# Interface mutations in an antibody Fv modelled against a START-like protein

The target was a START-like domain-containing protein from Bacteroidota: MLQEKFHIEFLMGNATQSSLWRMISQIDGLSEWFADDVTMDETESIYTFTWGKSQSQAEIIQIKPQTNIRYRWLDDDEDVYFEFRLRKLDLSGEMTLEITDFAEPDEKGDSIILWESQIEEMKRRLGV

The starting binder was an antibody Fv: VH: QVQLVQSGAEVKKPGSSVKVSCKASGGSKRGQYISWVRQAPGQGLEYLGEVNINQGITNYNKKFKGRVTITADKSTSTAYMELSSLRSEDTAVYYCARNYQTAGWMFFFGHYWGQGTMVTVSS VL: DVVMTQSPLSLPVTLGQPASISCRSSQSLLNRFGNNLLNWFQQRPGQSPRRLIYKASIRASGVPDRFSGSGSGTDFTLKISRVEAEDVGVYYCMQNIEDEVTFGQGTKLEIK

Backbone model:
């Protein structure tokens, strides 16, 4: 396996914890910034993400409401996942969003840049 | 490190078919699409289509509908492109390229290209 | 079908000078999220293509910072701030807004 884990963290301004949680965990929120459409199976544990005609499925493998959610792409290795984690900074009270993901060493730079671009879209949608 | 290794050069007669292979090694298996792009001598790049190696799902350029067939063998991580009813204007270098799907993306032409396979169609 | 038109098709440049390549599409390349699905590729003589820019302005990993992309909607530009000898080759724009991928005709960059 050649994929490396990495972390990136974003300041989310005055966004509320509940508004951020919707954007990272619920199919209606994810469809506003992450994918063209998001649906779920009858167990609500597998999400199907659609971009144009392409689809990818991810399983929710860890969830702590209002705190973190971890997804595993069904087509990827069992040890590989992506995760959103929310925290509130003690001093400022500002919300942060931490992303954990995996990428090949020579693709990691592109992955970080793409996450930065997508989180800017989420922030725009939230007005922060 | 991801590598894409293509089969060797081919010389074909008009009306025949050619099948070019592209073996992917290394890297994530997630959403691994192999795209096929050709380049006639002195000409630009032309997309033919693609396949998801794991699922066998394909997408084709409408221009080549009925002549191009793209397949995959999951067990060997190999994609194949077959072009039938060959004509002299099909003489080209045929490239494969790895695309990958990342958060918020579809059809992201990846970092990796094969070395190219020259196909010459002449009588 | 989306038609991609590049200009110029031939671009002789003096070493160390800037270069600029234009790409126009027959329809907008903005997706519903406001991303421009426009890519730039470089093909050096005798080599496979190499990705330079994606989403119109984002430099691919490992690409020197003298390369930059700009533009939105239908009009896009690739710039090289200071041309080096290794930059000789053909440059292609490529769109993937829908299921279909199309390339521009290419711009051959040469050192004069």
């Amino acid at each position: 396996m050649l994929q490396e884990k990495f972390h990136i963290e974003f300041l989310m301004g005055n966004a509320t914890q509940s508004s951020l949680w919707r954007m990272i965990s619920q199919i209606d929120g994810l469809s506003e910034w992450f994918a063209d459409d998001v649906t779920m199976d009858e167990t609500e544990s597998i999400y199907t993400f659609t971009w144009g005609k392409s689809q990818s499925q991810a399983e929710i493998i860890q969830i702590k409401p209002q705190t973190n959610i971890r997804y595993r792409w069904l087509d990827d290795d069992e040890d590989v996942y992506f995760e959103f984690r929310l925290r509130k900074l003690d001093l400022s009270g500002e919300m942060t969003l931490e992303i954990t993901d995996f990428a090949e060493p020579d693709e990691k730079g592109d992955s970080i840049i793409l996450w930065e671009s997508q989180i800017e879209e989420m922030k725009r949608r939230l007005g922060v | 490190q991801v590598q894409l290794v293509q089969s060797g050069a081919e010389v074909k007669k008009p009306g025949s078919s050619v099948k070019v292979s592209c073996k992917a090694s290394g890297g994530s298996k997630r959403g691994q699409y192999i795209s096929w792009v050709r380049q006639a001598p002195g000409q630009g790049l032309e997309y033919l289509g693609e396949v998801n190696i794991n699922q066998g799902i394909t997408n084709y350029n409408k221009k080549f509908k009925g002549r191009v067939t793209i397949t995959a063998d999951k067990s060997t991580s190999t994609a194949y492109m077959e072009l039938s009813s060959l004509r002299s204007e099909d003489t080209a270098v045929y490239y494969c390229a790895r695309n990958y799907q990342t958060a918020g993306w579809m059809f992201f032409f990846g970092h990796y290209w094969g070395q190219g396979t020259m196909v010459t169609v002449s009588s | 079908d989306v038609v991609m038109t590049q200009s110029p098709l031939s671009l002789p440049v003096t070493l160390g000078q800037p270069a600029s390549i234009s790409c126009r599409s027959s329809q907008s390349l903005l997706n519903r999220f406001g991303n421009n699905l426009l890519n730039w590729f470089q093909q050096r003589p005798g080599q496979s293509p190499r990705r330079l820019i994606y989403k119109a302005s984002i430099r691919a990993s490992g690409v020197p910072d003298r390369f930059s992309g700009s533009g939105s909607g239908t009009d896009f530009t690739l710039k090289i701030s200071r041309v080096e000898a290794e930059d000789v080759g053909v440059y292609y724009c490529m769109q993937n807004i829908e299921d279909e991928v199309t390339f521009g005709q290419g711009t051959k960059l040469e050192i004069k």

Residues are numbered sequentially along each chain; binder residues are marked VH or VL, and unmarked residues belong to the target. The site combined an acidic loop (Asp75 to Glu78), a second acidic stretch (Glu104 to Asp110), and hydrophobic side chains including Trp51, Leu114 and Trp115. All structures were predicted, and each effect was judged from the computed interface, with nothing measured experimentally.

## 1. VH Ala103

Serine in place of VH Ala103 left predicted affinity about the same. Alanine had packed against Phe34 and Trp115; serine kept the latter contact and hydrogen-bonded to Trp73 and Asp101. The new bonds may merely have repaid the cost of burying a hydroxyl. The starting design remained the baseline.

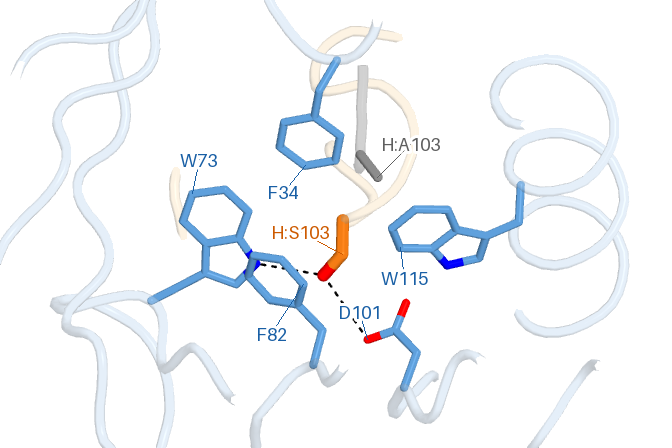
Serine (orange) in place of VH Ala103 (gray), with target residues including Trp73, Asp101 and Trp115 (blue). In every panel, a dashed line is a polar contact in that particular model; the text counts only contacts that most of the models share.

## 2. VH Gln101 and VH Met106

With arginine in place of VH Gln101 and tryptophan in place of VH Met106, computed binding went up. The glutamine, in CDR-H3, had rested on Trp51 and hydrogen-bonded to Ser56, whereas arginine formed a salt bridge with Asp75. Neither residue at VH 106 made steady target contact here. Charge complementarity with the acidic loop is a plausible explanation, although the mutations were never separated. Both entered the baseline.

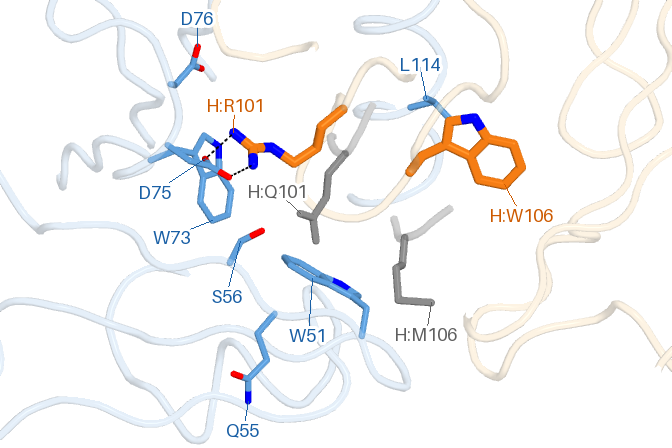
Arginine in place of VH Gln101 and tryptophan in place of VH Met106, with Trp51, Ser56 and Asp75.

## 3. VH Trp105 and VL Asp99

Glutamate in place of VH Trp105, together with phenylalanine in place of VL Asp99, ranked far worse. The tryptophan's packing against Trp51 disappeared and the binder shifted, while phenylalanine lay against Lys53 as aspartate had. Losing aromatic packing, adding a carboxylate near an acidic target and removing one beside lysine could each have contributed.

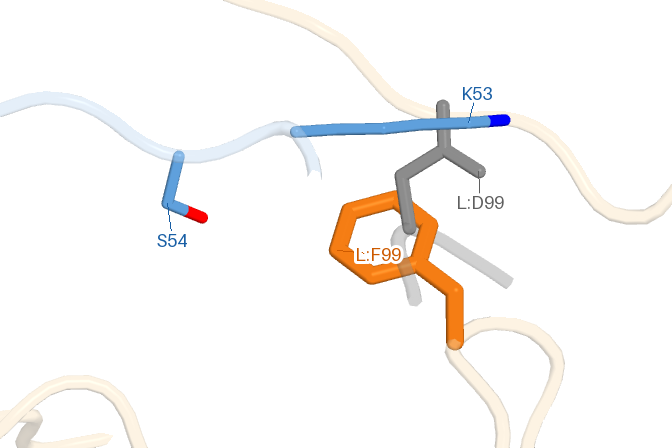
Phenylalanine in place of VL Asp99, with Lys53 and Ser54.

## 4. VH Arg98 and VH Thr102

Lysine in place of VH Arg98 and serine in place of VH Thr102 gave lower predicted affinity. Despite its charge, lysine did not reproduce arginine's salt bridge to Glu104. Serine preserved the hydrogen bond to Ser111 but lost the packing against Leu114. Arginine's reach, threonine's methyl group, or both probably mattered.

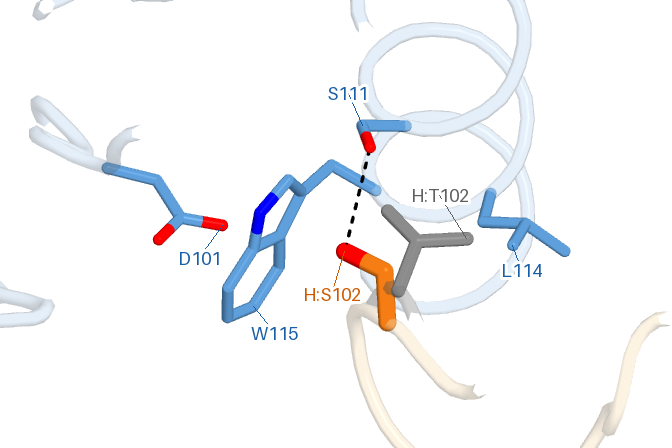
Serine in place of VH Thr102, with Ser111 and Leu114.

## 5. VH Gly27 and VL Ala60

A variant with arginine in place of VH Gly27 and tyrosine in place of VL Ala60 ranked about level with the baseline and was not retained. Before and after, VH 27 only grazed Leu2 and VL 60 only grazed Asp110, suggesting that both positions were peripheral.

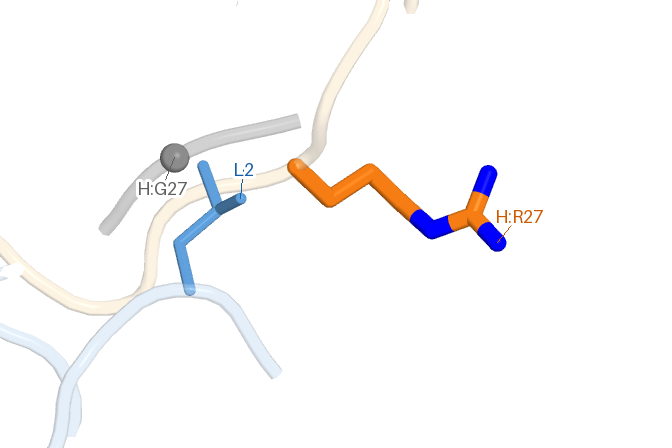
Arginine in place of VH Gly27 near Leu2, with the old binder overlaid on the new pose.

## 6. VH Arg30 and VL Arg32

With leucine in place of VH Arg30 and methionine in place of VL Arg32, computed binding went down sharply. VH Arg30 had formed salt bridges with Asp76 and Asp101 and hydrogen bonds with Gln3 and the Phe102 backbone; leucine found no lasting partner. Methionine still touched Asp36, but lost VL Arg32's salt bridge to it and the bonds to the Ser31 and Ala35 backbones. Hydrophobic side chains cannot supply such polar networks, which likely explains the combined loss.

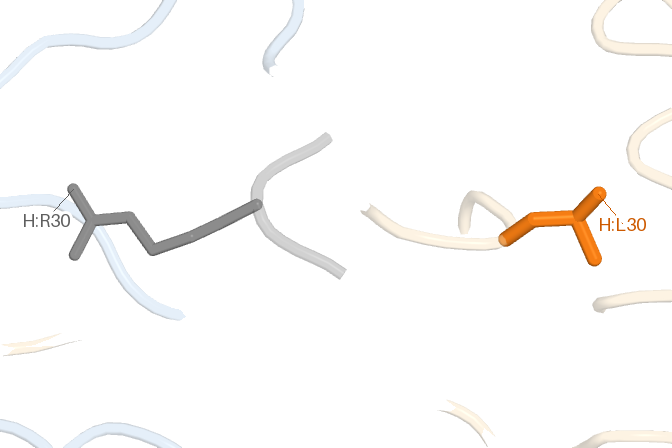
Leucine in place of VH Arg30, with the old binder overlaid and no target residue near enough to draw.

## 7. VH Tyr112

Lysine in place of VH Tyr112 made no appreciable difference to predicted affinity, and the baseline stood. Tyrosine had packed against and hydrogen-bonded to Asp106, while lysine made no consistent contact. That interaction therefore appeared dispensable in this background.

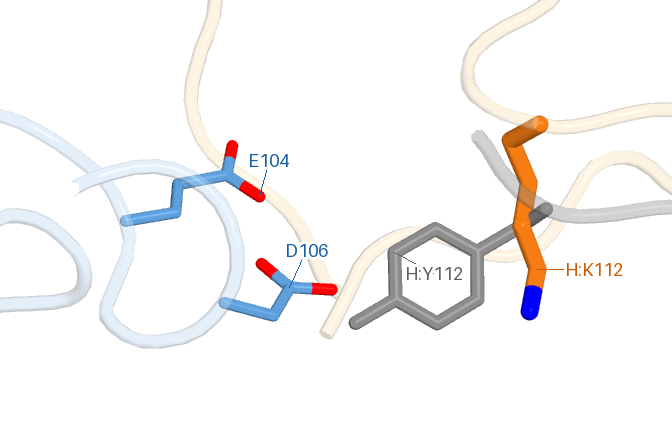
Lysine in place of VH Tyr112, with Glu104 and Asp106.

## 8. VH Ser28 and VH Thr102

Combining arginine in place of VH Ser28 with valine in place of VH Thr102 lowered predicted affinity. Arginine gave up serine's side-chain bond to Glu104 but gained a salt bridge to Asp76 and bonds to Gln3 and the Phe102 backbone. Valine, shaped like threonine but lacking its hydroxyl, lost hold of Ser111 and Leu114. This loss, or the accompanying loss of VH Lys29 contacts with the acidic loop, may have outweighed the gains.

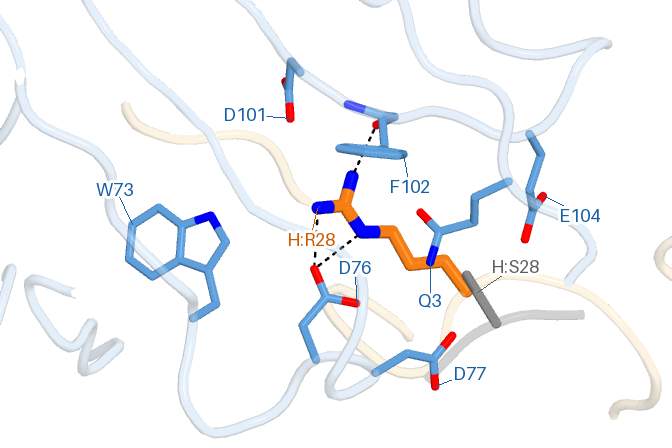
Arginine in place of VH Ser28, with Gln3, Asp76, Phe102 and Glu104.

## 9. VH Trp105 and VL Asn35

The variant carrying tyrosine in place of VH Trp105 and proline in place of VL Asn35 ranked worse. Tyrosine still packed against Trp51, and neither residue at VL 35 steadily engaged the target, so direct contacts explained little. Elsewhere, VH Thr102 lost its bond to Ser111 and VH Ala103 its contact with Leu114, hinting at an indirect disturbance of CDR-H3.

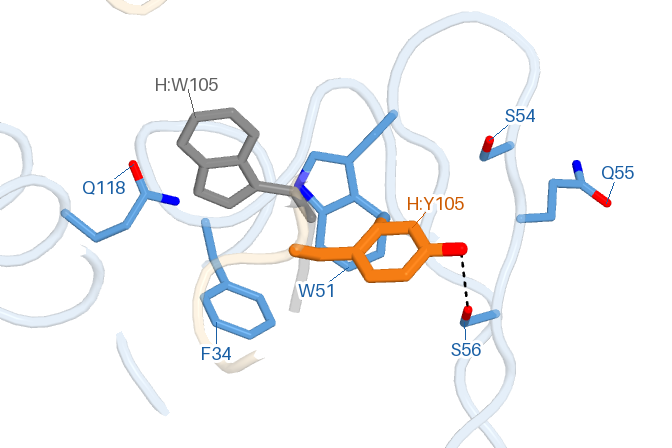
Tyrosine in place of VH Trp105, with Phe34, Trp51 and Gln118.

## 10. VH Lys29

Tyrosine in place of VH Lys29 brought computed binding down. Lysine had lain against Asp76 and Asp77, bonding to the latter through its own backbone; tyrosine merely brushed Asp77. Neighbouring VH Ser28 and VH Arg30 each lost a hydrogen bond, suggesting that the bulky ring unsettled CDR-H1.

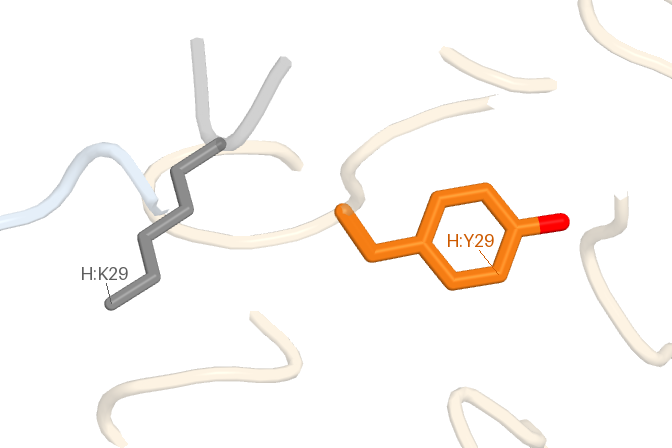
Tyrosine in place of VH Lys29, with the old binder overlaid and no target residue within drawing range.

## 11. VH Lys29

With leucine in place of VH Lys29, predicted affinity was higher. Leucine lost lysine's packing but, unlike tyrosine, kept the backbone hydrogen bond to Asp77. VH Tyr112 gained a bond to Glu104 as VH Ser28 lost its own, and VL Phe33 came against Ser31. Backbone placement thus seemed more important here than positive charge, though the contacts did not fully explain the gain. This variant became the baseline.

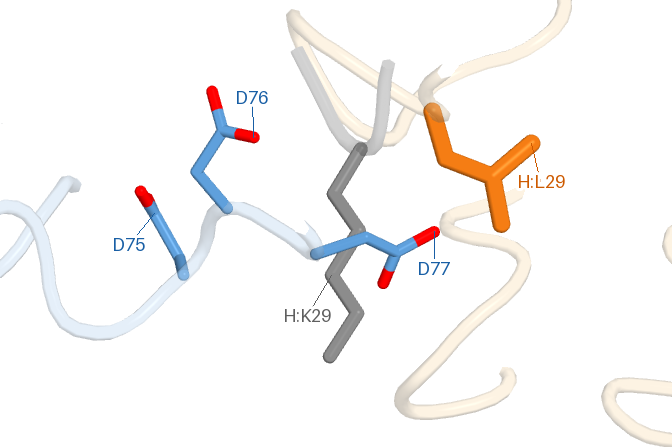
Leucine in place of VH Lys29, with Asp75, Asp76 and Asp77.

## 12. VH Gln32 and VL Glu98

Lysine in place of VH Gln32, paired with glutamine in place of VL Glu98, ranked worse. VH Gln32 had packed against Asp75 and bonded to its backbone; lysine instead formed a salt bridge with Glu107. VL 98 lost a marginal contact with Lys53. The new ion pair apparently did not compensate for what was surrendered.

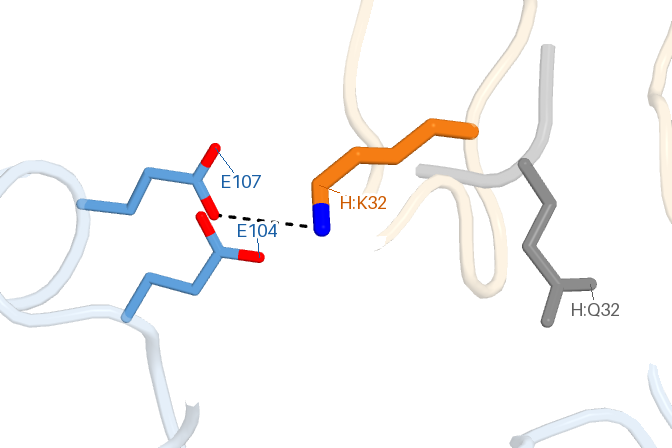
Lysine in place of VH Gln32 near Glu104 and Glu107, with the old binder overlaid.

## 13. VH Phe107

Threonine in place of VH Phe107 gave far lower predicted affinity. The phenyl ring had packed against Leu114, which threonine scarcely reached, and the backbone bond from VH Ala103 to Gln118 also disappeared. The large hydrophobic side chain probably both covered Leu114 and helped position CDR-H3.

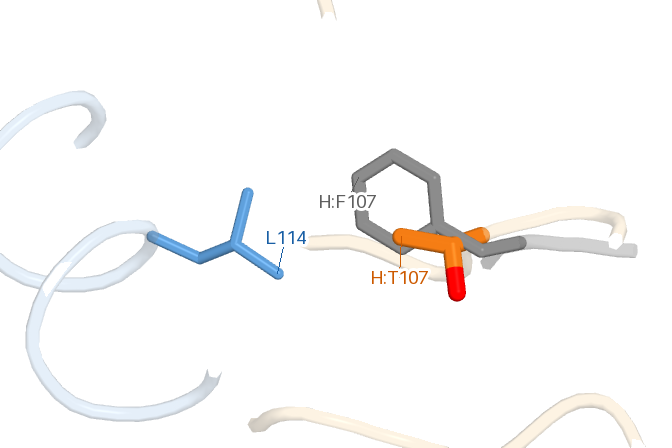
Threonine in place of VH Phe107, with Leu114.

## 14. VH Arg30 and VH Tyr100

With phenylalanine in place of VH Arg30 and lysine in place of VH Tyr100, computed binding went down. Phenylalanine lay along the acidic loop, without arginine's bonds to Gln3 and the Phe102 backbone. Lysine formed a salt bridge with Glu107 but lost tyrosine's packing against Glu107 and Asp110 and its hydrogen bonding to Ser111. Either exchange could have been responsible.

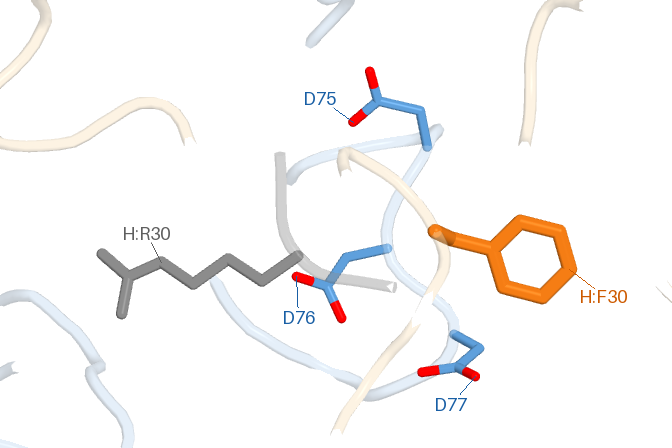
Phenylalanine in place of VH Arg30 near Asp75, Asp76 and Asp77, with the old binder overlaid.

## 15. VH Thr102

Leucine in place of VH Thr102 ranked worse. It retained packing against Ser111 and Leu114 and added Asp110, but the hydrogen bond to Ser111 vanished and VH Phe107 lost its packing against Leu114. Consistent with the paired serine and valine variants, this single mutation suggested that threonine's compact combination of hydroxyl and methyl suited the position.

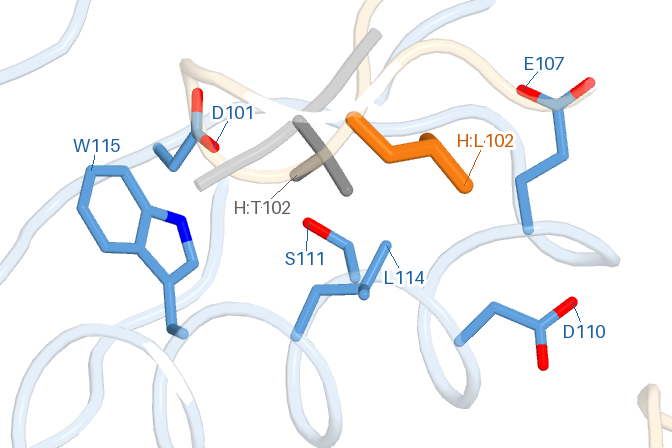
Leucine in place of VH Thr102, with Asp110, Ser111 and Leu114.

## The final design and the target's preferences

The best design overall was variant 11: VH: QVQLVQSGAEVKKPGSSVKVSCKASGGSLRGQYISWVRQAPGQGLEYLGEVNINQGITNYNKKFKGRVTITADKSTSTAYMELSSLRSEDTAVYYCARNYRTAGWWFFFGHYWGQGTMVTVSS VL: DVVMTQSPLSLPVTLGQPASISCRSSQSLLNRFGNNLLNWFQQRPGQSPRRLIYKASIRASGVPDRFSGSGSGTDFTLKISRVEAEDVGVYYCMQNIEDEVTFGQGTKLEIK

It carried leucine in place of VH Lys29, arginine in place of VH Gln101 and tryptophan in place of VH Met106. It ranked far better than the start, and its interface was predicted with moderate confidence. In this model, VH Arg101 formed salt bridges with both Asp75 and Asp76, and VH Trp106 packed against Trp51 and Ser54.

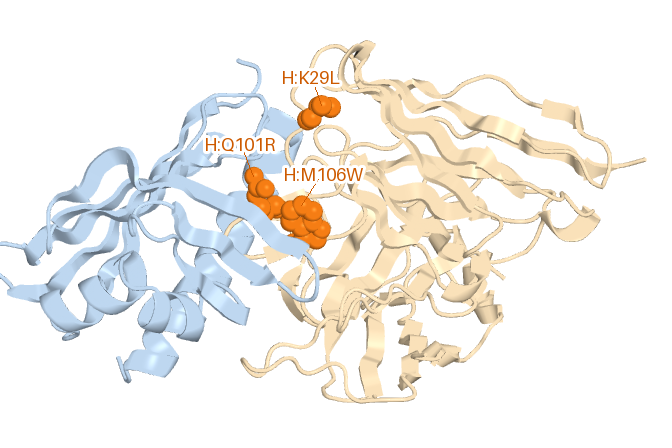
The final complex, with the target pale blue, the binder pale orange and the mutated side chains as orange spheres.

The predictions favored an interface centred on CDR-H3. Single mutations supported a large hydrophobic ring at VH 107 against Leu114, threonine at VH 102 beside Ser111 and, in CDR-H1, leucine at VH 29 with its backbone bonded to Asp77. Paired mutations gave less direct support to VH Arg101 with VH Trp106, to arginines at VH 30, VH 98 and VL 32, and to VH Gln32, VH Tyr100 and VH Trp105.

The predictions disfavored shrinking VH Phe107, removing the VH Thr102 hydroxyl, placing tyrosine at VH 29 and replacing hydrogen-bonded arginines with hydrophobic residues. Although the site was acidic, extra positive charge was not reliably rewarded, and variants that gained a salt bridge while giving up established packing and hydrogen bonds often ranked worse.